# Fitting a nanobody to a Bacillus FtsK gamma domain

How does a binder grip a surface where oily and charged side chains lie side by side? That is the problem at this site on an FtsK gamma domain-containing protein from Bacillus. Its helices and loops offer aromatic and aliphatic groups for packing, mixed with acids, bases and hydroxyls that need water or a polar partner.

The target sequence: MKKSLTYEEVRDWVMSNPFGDRTMSPIAIKYRYMISYMDAAKFLERLEQDGIVSQWDEVVGSPRTILKTSQSSGNV

The starting nanobody: QVQLVESGGGLVQAGGSLRLSCAASGFTLPIVEMWWYRQAPGKEREWVAAIEVFSGRTWYADSVKGRFTISRDNAKNTVYLQMNSLKPEDTAVYYCNVISESGRFSTEDYWGQGTQVTVSA

The predicted pose of the binder on its target:
Amino acid sequence: MKKSLTYEEVRDWVMSNPFGDRTMSPIAIKYRYMISYMDAAKFLERLEQDGIVSQWDEVVGSPRTILKTSQSSGNV
Amino acid sequence: QVQLVESGGGLVQAGGSLRLSCAASGFTLPIVEMWWYRQAPGKEREWVAAIEVFSGRTWYADSVKGRFTISRDNAKNTVYLQMNSLKPEDTAVYYCNVISESGRFSTEDYWGQGTQVTVSA
Repeated sequence: MKKSLTYEEVRDWVMSNPFGDRTMSPIAIKYRYMISYMDAAKFLERLEQDGIVSQWDEVVGSPRTILKTSQSSGNV
Repeated sequence: QVQLVESGGGLVQAGGSLRLSCAASGFTLPIVEMWWYRQAPGKEREWVAAIEVFSGRTWYADSVKGRFTISRDNAKNTVYLQMNSLKPEDTAVYYCNVISESGRFSTEDYWGQGTQVTVSA
């Protein structure tokens, strides 16, 4: 799995709501791409800055909420 | 003081099962992830399985998928590794690793002393 992981790649995966419950964490990103916790947290920080995930709520270990998804939410 | 106590290792015949456990104590920061790694003599350390505490989500190395199950006791800081259909190539020292978050972008990593698993033909 050697490669240049891009922010766009991570963003698109997160926006797909991959666990179906609109949650995301650095640990999920870490294992999705087999990267360090710090690199995963940096991606999550960028997602927060872009309004894609919720701001950190100051509770250690709490996941972020995915605020924008690529899936249609149209009927509800 | 932070302590990790691993147990459950031993000698087992190929095709058999073992259940490893790792009890974590003395943490003042929330534990967010618990892992198992293994290392056989003369080989690189190999990640085996992980569990995220909040979600209960689990991840497995391809070499153990379908045979090993990581789980956690919700009432305790104890993680288990159920190892089924064991093969001689599973022979290794198995290490428990516990991650606590110390801040928004920081973690503290704690490592157990290891427990030997030996699988004979």

All structures and binding effects here come from computation, and none is an experimental finding. Numbering runs sequentially along each chain, without an antibody scheme. Edits are always in the nanobody, and each mutant is built from and compared with the parent, the best design so far.

## The target's F19–Y31 stretch and its neighbors

What does R57W+R104M do to the starting design? Computed binding goes down sharply, and the model cannot place the mutant reliably. In the parent, R57 of CDR2 lies against the target's F19, forms a salt bridge with its D21 and hydrogen bonds to its T23. R104 of CDR3 pairs with target E48. Both replacements are uncharged, so lost ion pairs are a plausible cause.

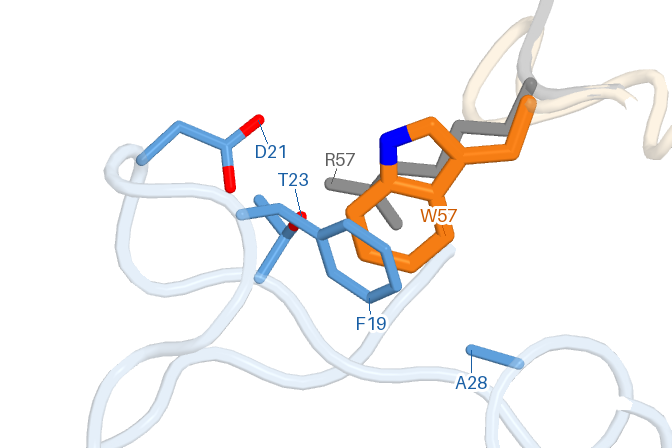
R57W laid onto the parent's pose near target F19, D21 and T23, with the old side chain gray, the new one orange and target residues blue. In every panel, a dashed line is a polar contact in that particular model; a bond that most other predictions lack is treated as absent in the text.

How does E33F+T107M fare? Predicted affinity decreases greatly, and the binding mode becomes uncertain. The parent's E33, in CDR1, forms a salt bridge with target K30 and a hydrogen bond with target Y31, while touching that tyrosine and target I27. Phenylalanine can make neither polar bond. Methionine may also crowd target Y37, where the binder's smaller T107 rests.

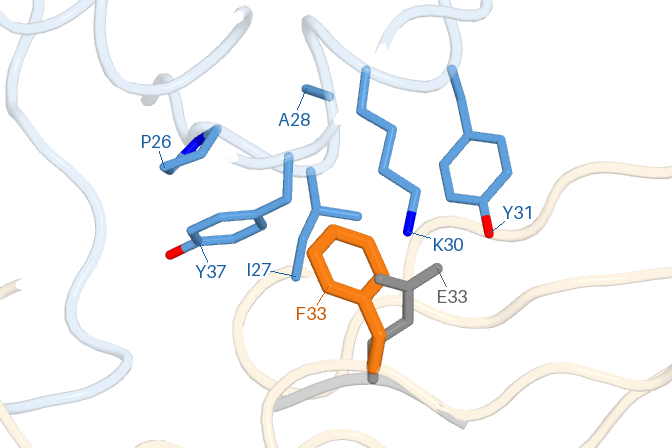
E33F laid onto the parent's pose near target I27, K30 and Y31.

What about E33L+R57N? This pair is predicted to destabilize the complex severely, leaving no dependable pose. Leucine is close to glutamate in size but offers target K30 no charge. Asparagine is polar, but neutral and probably too short to replace arginine's reach to target D21 and T23.

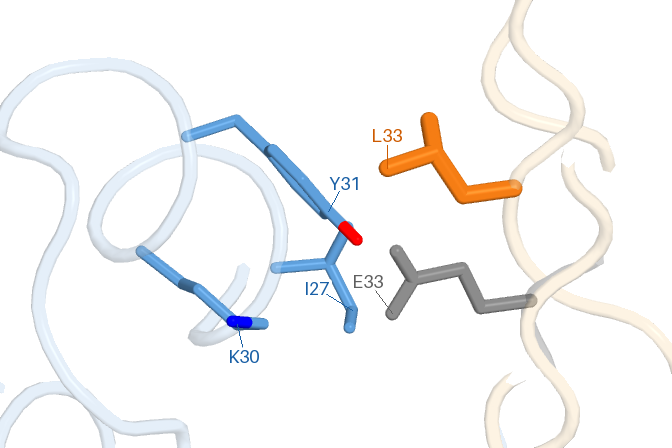
E33L beside target I27, K30 and Y31.

What happens with F54I+R57I in CDR2? The edits are expected to reduce affinity greatly, and the model finds no convincing arrangement. The binder's F54 rests against target P63, a common pairing of an aromatic ring with proline. Isoleucine lacks that flat face, and at position 57 it cannot bond to target D21 or T23.

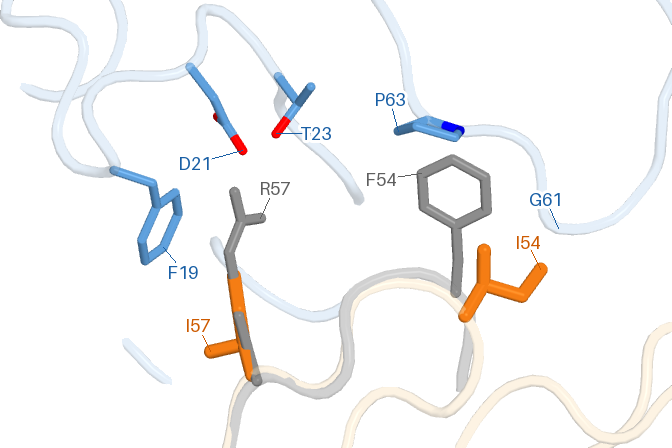
F54I+R57I laid onto the parent's pose near target F19, D21, T23 and P63.

And E52M+F54I? Computed binding again goes far down, with no trustworthy placement. The parent's E52 hydrogen bonds to target S25 and leans on target I27. Methionine could supply the packing but is a poor partner for a hydroxyl. That may be the cost, although the accompanying F54I prevents a firm assignment.

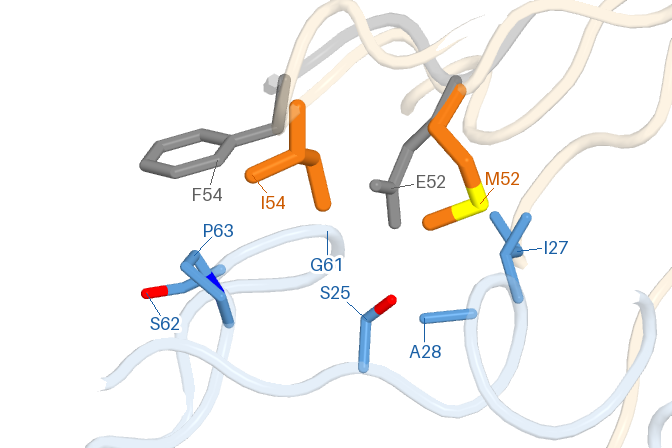
E52M+F54I laid onto the parent's pose near target S25, I27 and P63.

## CDR3 and the rim of the site

How does the complex respond to E33R+F105W? Predicted affinity decreases steeply, and the pose is unresolved. Arginine puts a positive charge where the binder's E33 pairs with target K30, probably turning attraction into repulsion. Tryptophan also enlarges the ring that F105 lays against target A41 and E45, with an effect that cannot be read separately.

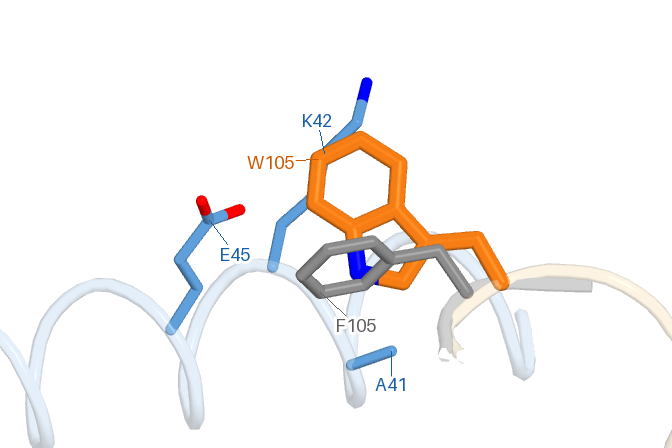
F105W beside target A41, K42 and E45.

What comes of F54Y+R104K? Computed binding is essentially unchanged. The binder's Y54 keeps the contact with target P63. Its K104, like the arginine, pairs with target E48 and touches target W56, and it adds a salt bridge to target E45. It also stays near the target's positive R64, which may limit what a cation can gain here. The parent is kept.

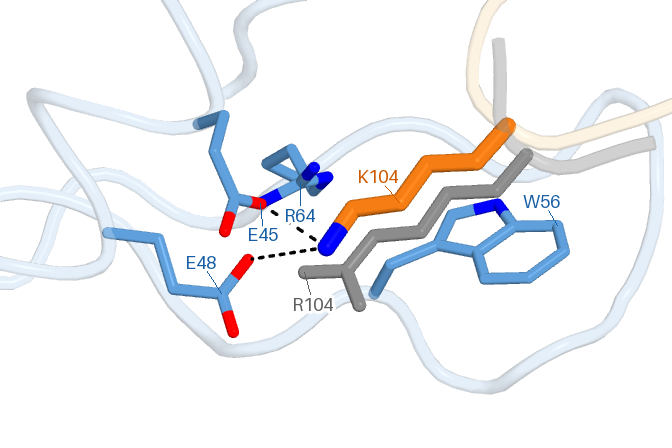
R104K among target E45, E48, W56 and R64.

## CDR2 across the target's loops

Where does F54N+R57W lead? It is predicted to destabilize the complex heavily, and no reliable pose emerges. Asparagine removes the ring that meets target P63. Tryptophan could in principle lie against target F19, but it cannot form arginine's salt bridge with target D21.

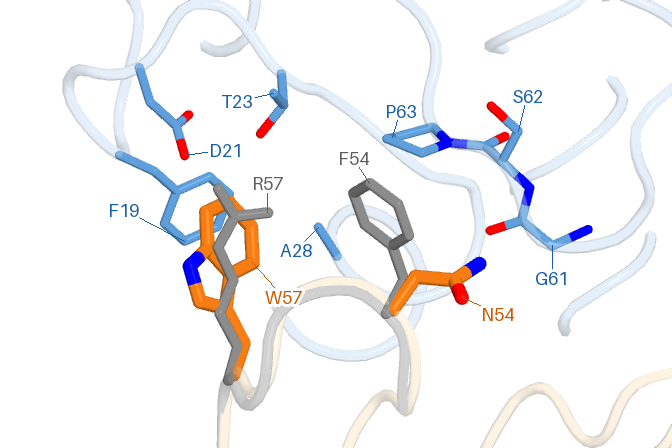
F54N+R57W laid onto the parent's pose near target F19, D21, T23 and P63.

What is the effect of E52G+R57Y? Computed binding goes down a long way, and the nanobody's position is left in doubt. Glycine has no side chain to offer target S25 or I27. Tyrosine can hydrogen bond but brings no positive charge to target D21. Neighboring polar anchors thus go together, which probably explains the loss.

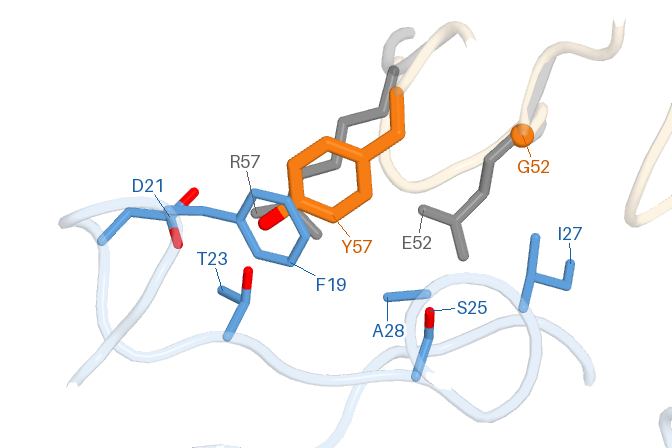
E52G+R57Y laid onto the parent's pose near target D21, T23, S25 and I27.

## CDR1, CDR3 and the target's V60–R64 loop

What does W35V+R104G bring? Predicted affinity increases clearly. The binder's position 35, in CDR1, only grazes target Y31 with either side chain. G104 has no lasting target contact, giving up the salt bridge to target E48 and the contact with target W56, but also ending the like-charge encounter with target R64.

Elsewhere, the binder's F54 spreads onto target G61 and S62, while its E101 stops packing against target Y37 and its F105 leaves target A41 and E45. Relieved repulsion, a more flexible CDR3 or less bulk at position 35 could each contribute, and the contacts do not settle which. This mutant becomes the parent.

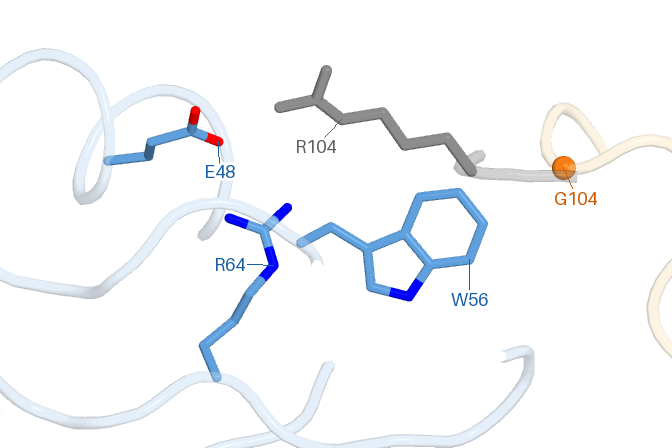
R104G near target E48, W56 and R64.

How does A50T+F54Y compare with this new parent? Predicted affinity stays about level. The binder's T50, in CDR2, keeps alanine's contact with target Y31 and adds a hydrogen bond to it. Y54 covers target G61, S62 and P63 as phenylalanine does, and the binder's F105 regains target A41. The new hydrogen bond may only repay the cost of taking a hydroxyl out of water. Neither edit is kept.

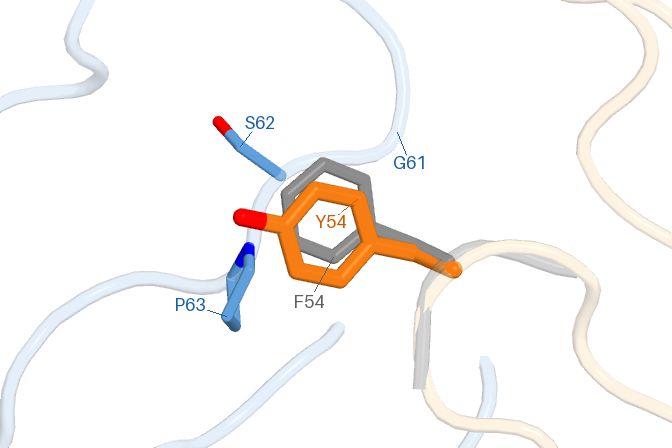
F54Y beside target G61, S62 and P63.

What follows from F54N+F105L? Computed binding hardly moves, so the parent stays. The binder's N54 gives up target S62 and P63 but still touches target G61 and hydrogen bonds to its backbone. L105 meets target A41 and K42, whereas the parent's F105 only brushes target M38. A ring at position 54 therefore seems dispensable here. That points toward R57W in the earlier F54N+R57W loss, though the parent has since changed.

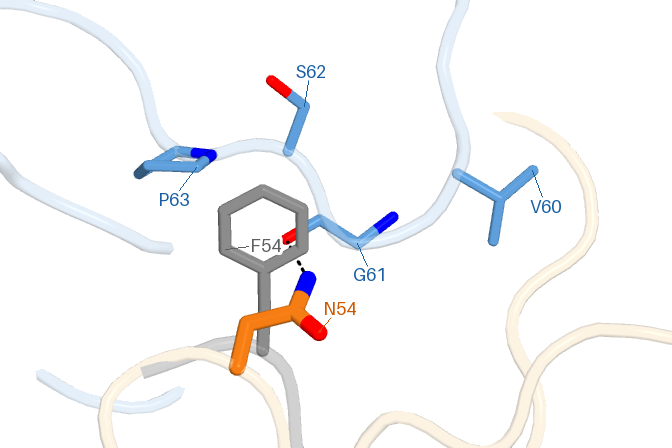
F54N beside target V60, G61, S62 and P63.

What about P30M+T107V? The pair is expected to leave affinity much as it is, and is not carried forward. In CDR1, methionine touches target V60 just as proline does. In CDR3, valine has nearly threonine's shape and rests against the same target Y37. Neither finds a new partner, which fits the flat result.

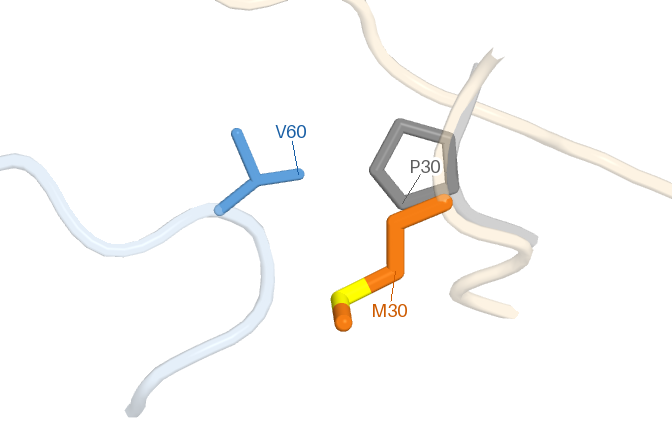
P30M beside target V60.

## The helices around target Y31 and Y37

How does V32I+F105Y turn out? It is expected to enhance affinity distinctly. In CDR1, I32 keeps valine's contact with target I27 and, being a carbon larger, also reaches target Y37. In CDR3, where F105 only skims target M38, Y105 lies against target Y37, M38, A41 and E45 and hydrogen bonds to target R64. The binder's E101 also resumes packing against target Y37.

Tyrosine seems well suited to this spot, with a ring for the helix surface and a hydroxyl for the arginine. The edits are not tested separately, and both pass into the new parent.

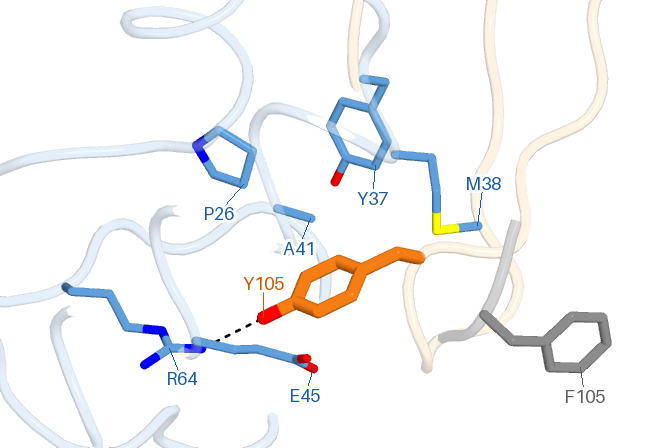
F105Y among target Y37, M38, A41, E45 and R64.

What does E52I+W59N do? Predicted affinity decreases drastically, and the model loses any clear binding mode. The binder's W59, in CDR2, spreads its broad ring over target I27, A28 and Y31, a patch that asparagine is probably too small and polar to cover. Isoleucine at position 52 also cannot hydrogen bond to target S25.

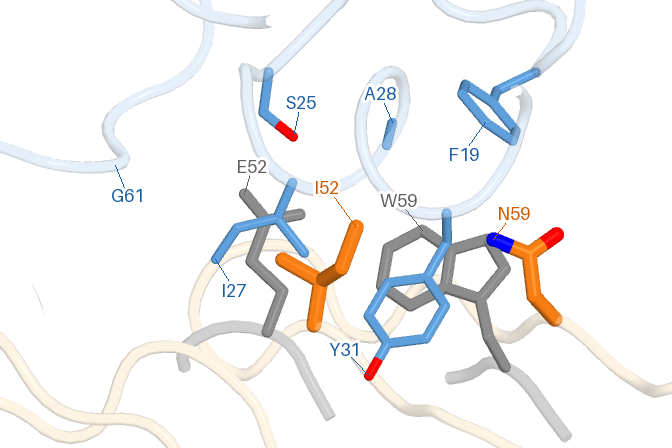
E52I+W59N near target S25, I27, A28 and Y31.

How does V35W+V53T fare? It is predicted to destabilize the complex strongly. The restored W35 only grazes target Y31, as valine does, and position 53 in CDR2 makes no lasting target contact before or after. The contacts do not explain the drop. An indirect effect on loop shape is possible, and the result fits a preference for valine at position 35 without isolating it.

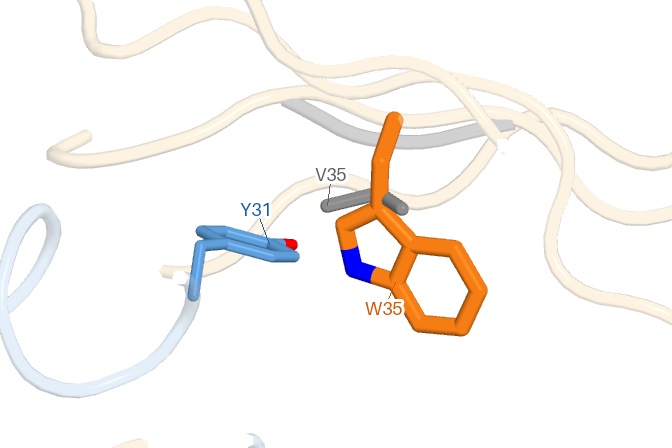
V35W near target Y31.

And E52L+R57Y? Computed binding goes down sharply, without a credible pose. Leucine cannot accept a hydrogen bond from target S25, and tyrosine cannot form the ion pair with target D21. As in the other mutants at these positions, the lost polar bonds are the likely cause. The parent stands.

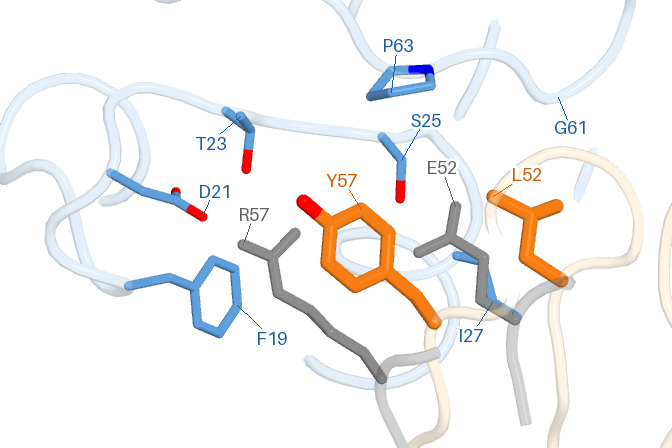
E52L+R57Y near target F19, D21, T23, S25 and I27.

## What this target wants

The best design carries V32I+W35V+R104G+F105Y. Its predicted affinity is far above that of the start, and its interface is modelled with confidence.

Its sequence: QVQLVESGGGLVQAGGSLRLSCAASGFTLPIIEMVWYRQAPGKEREWVAAIEVFSGRTWYADSVKGRFTISRDNAKNTVYLQMNSLKPEDTAVYYCNVISESGGYSTEDYWGQGTQVTVSA

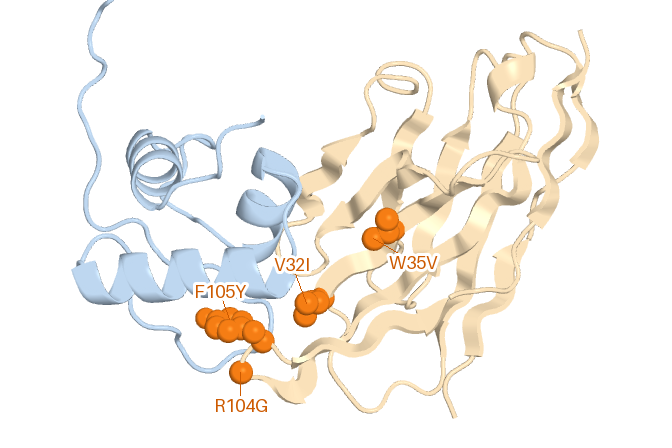
The whole final complex, with the target pale blue, the binder pale orange and the side chains that differ from the start as orange spheres.

The predictions favor keeping the binder's charged anchors: E33 for target K30 and Y31, E52 for target S25, and R57 for target F19, D21 and T23. Every mutant that replaces one loses its reliable pose, although each also carries a second edit.

Around these anchors, they favor close packing. The binder's W59 covers target I27, A28 and Y31, and its A50 and framework W47 also meet that tyrosine. Target Y37 is surrounded by the binder's I32, E101, T107 and Y105, with E101 hydrogen bonding to it and Y105 to target R64. Small side chains, V35 and G104, are favored as a pair. Binder positions 30, 50, 54 and 107 tolerate some substitutions, with no computed gain.

The predictions argue against trading the anchors for hydrophobic bulk, placing a positive charge opposite target K30, or shrinking W59 while removing E52. They also caution against assuming that an extra polar bond will help, or that residues with little target contact are free to change.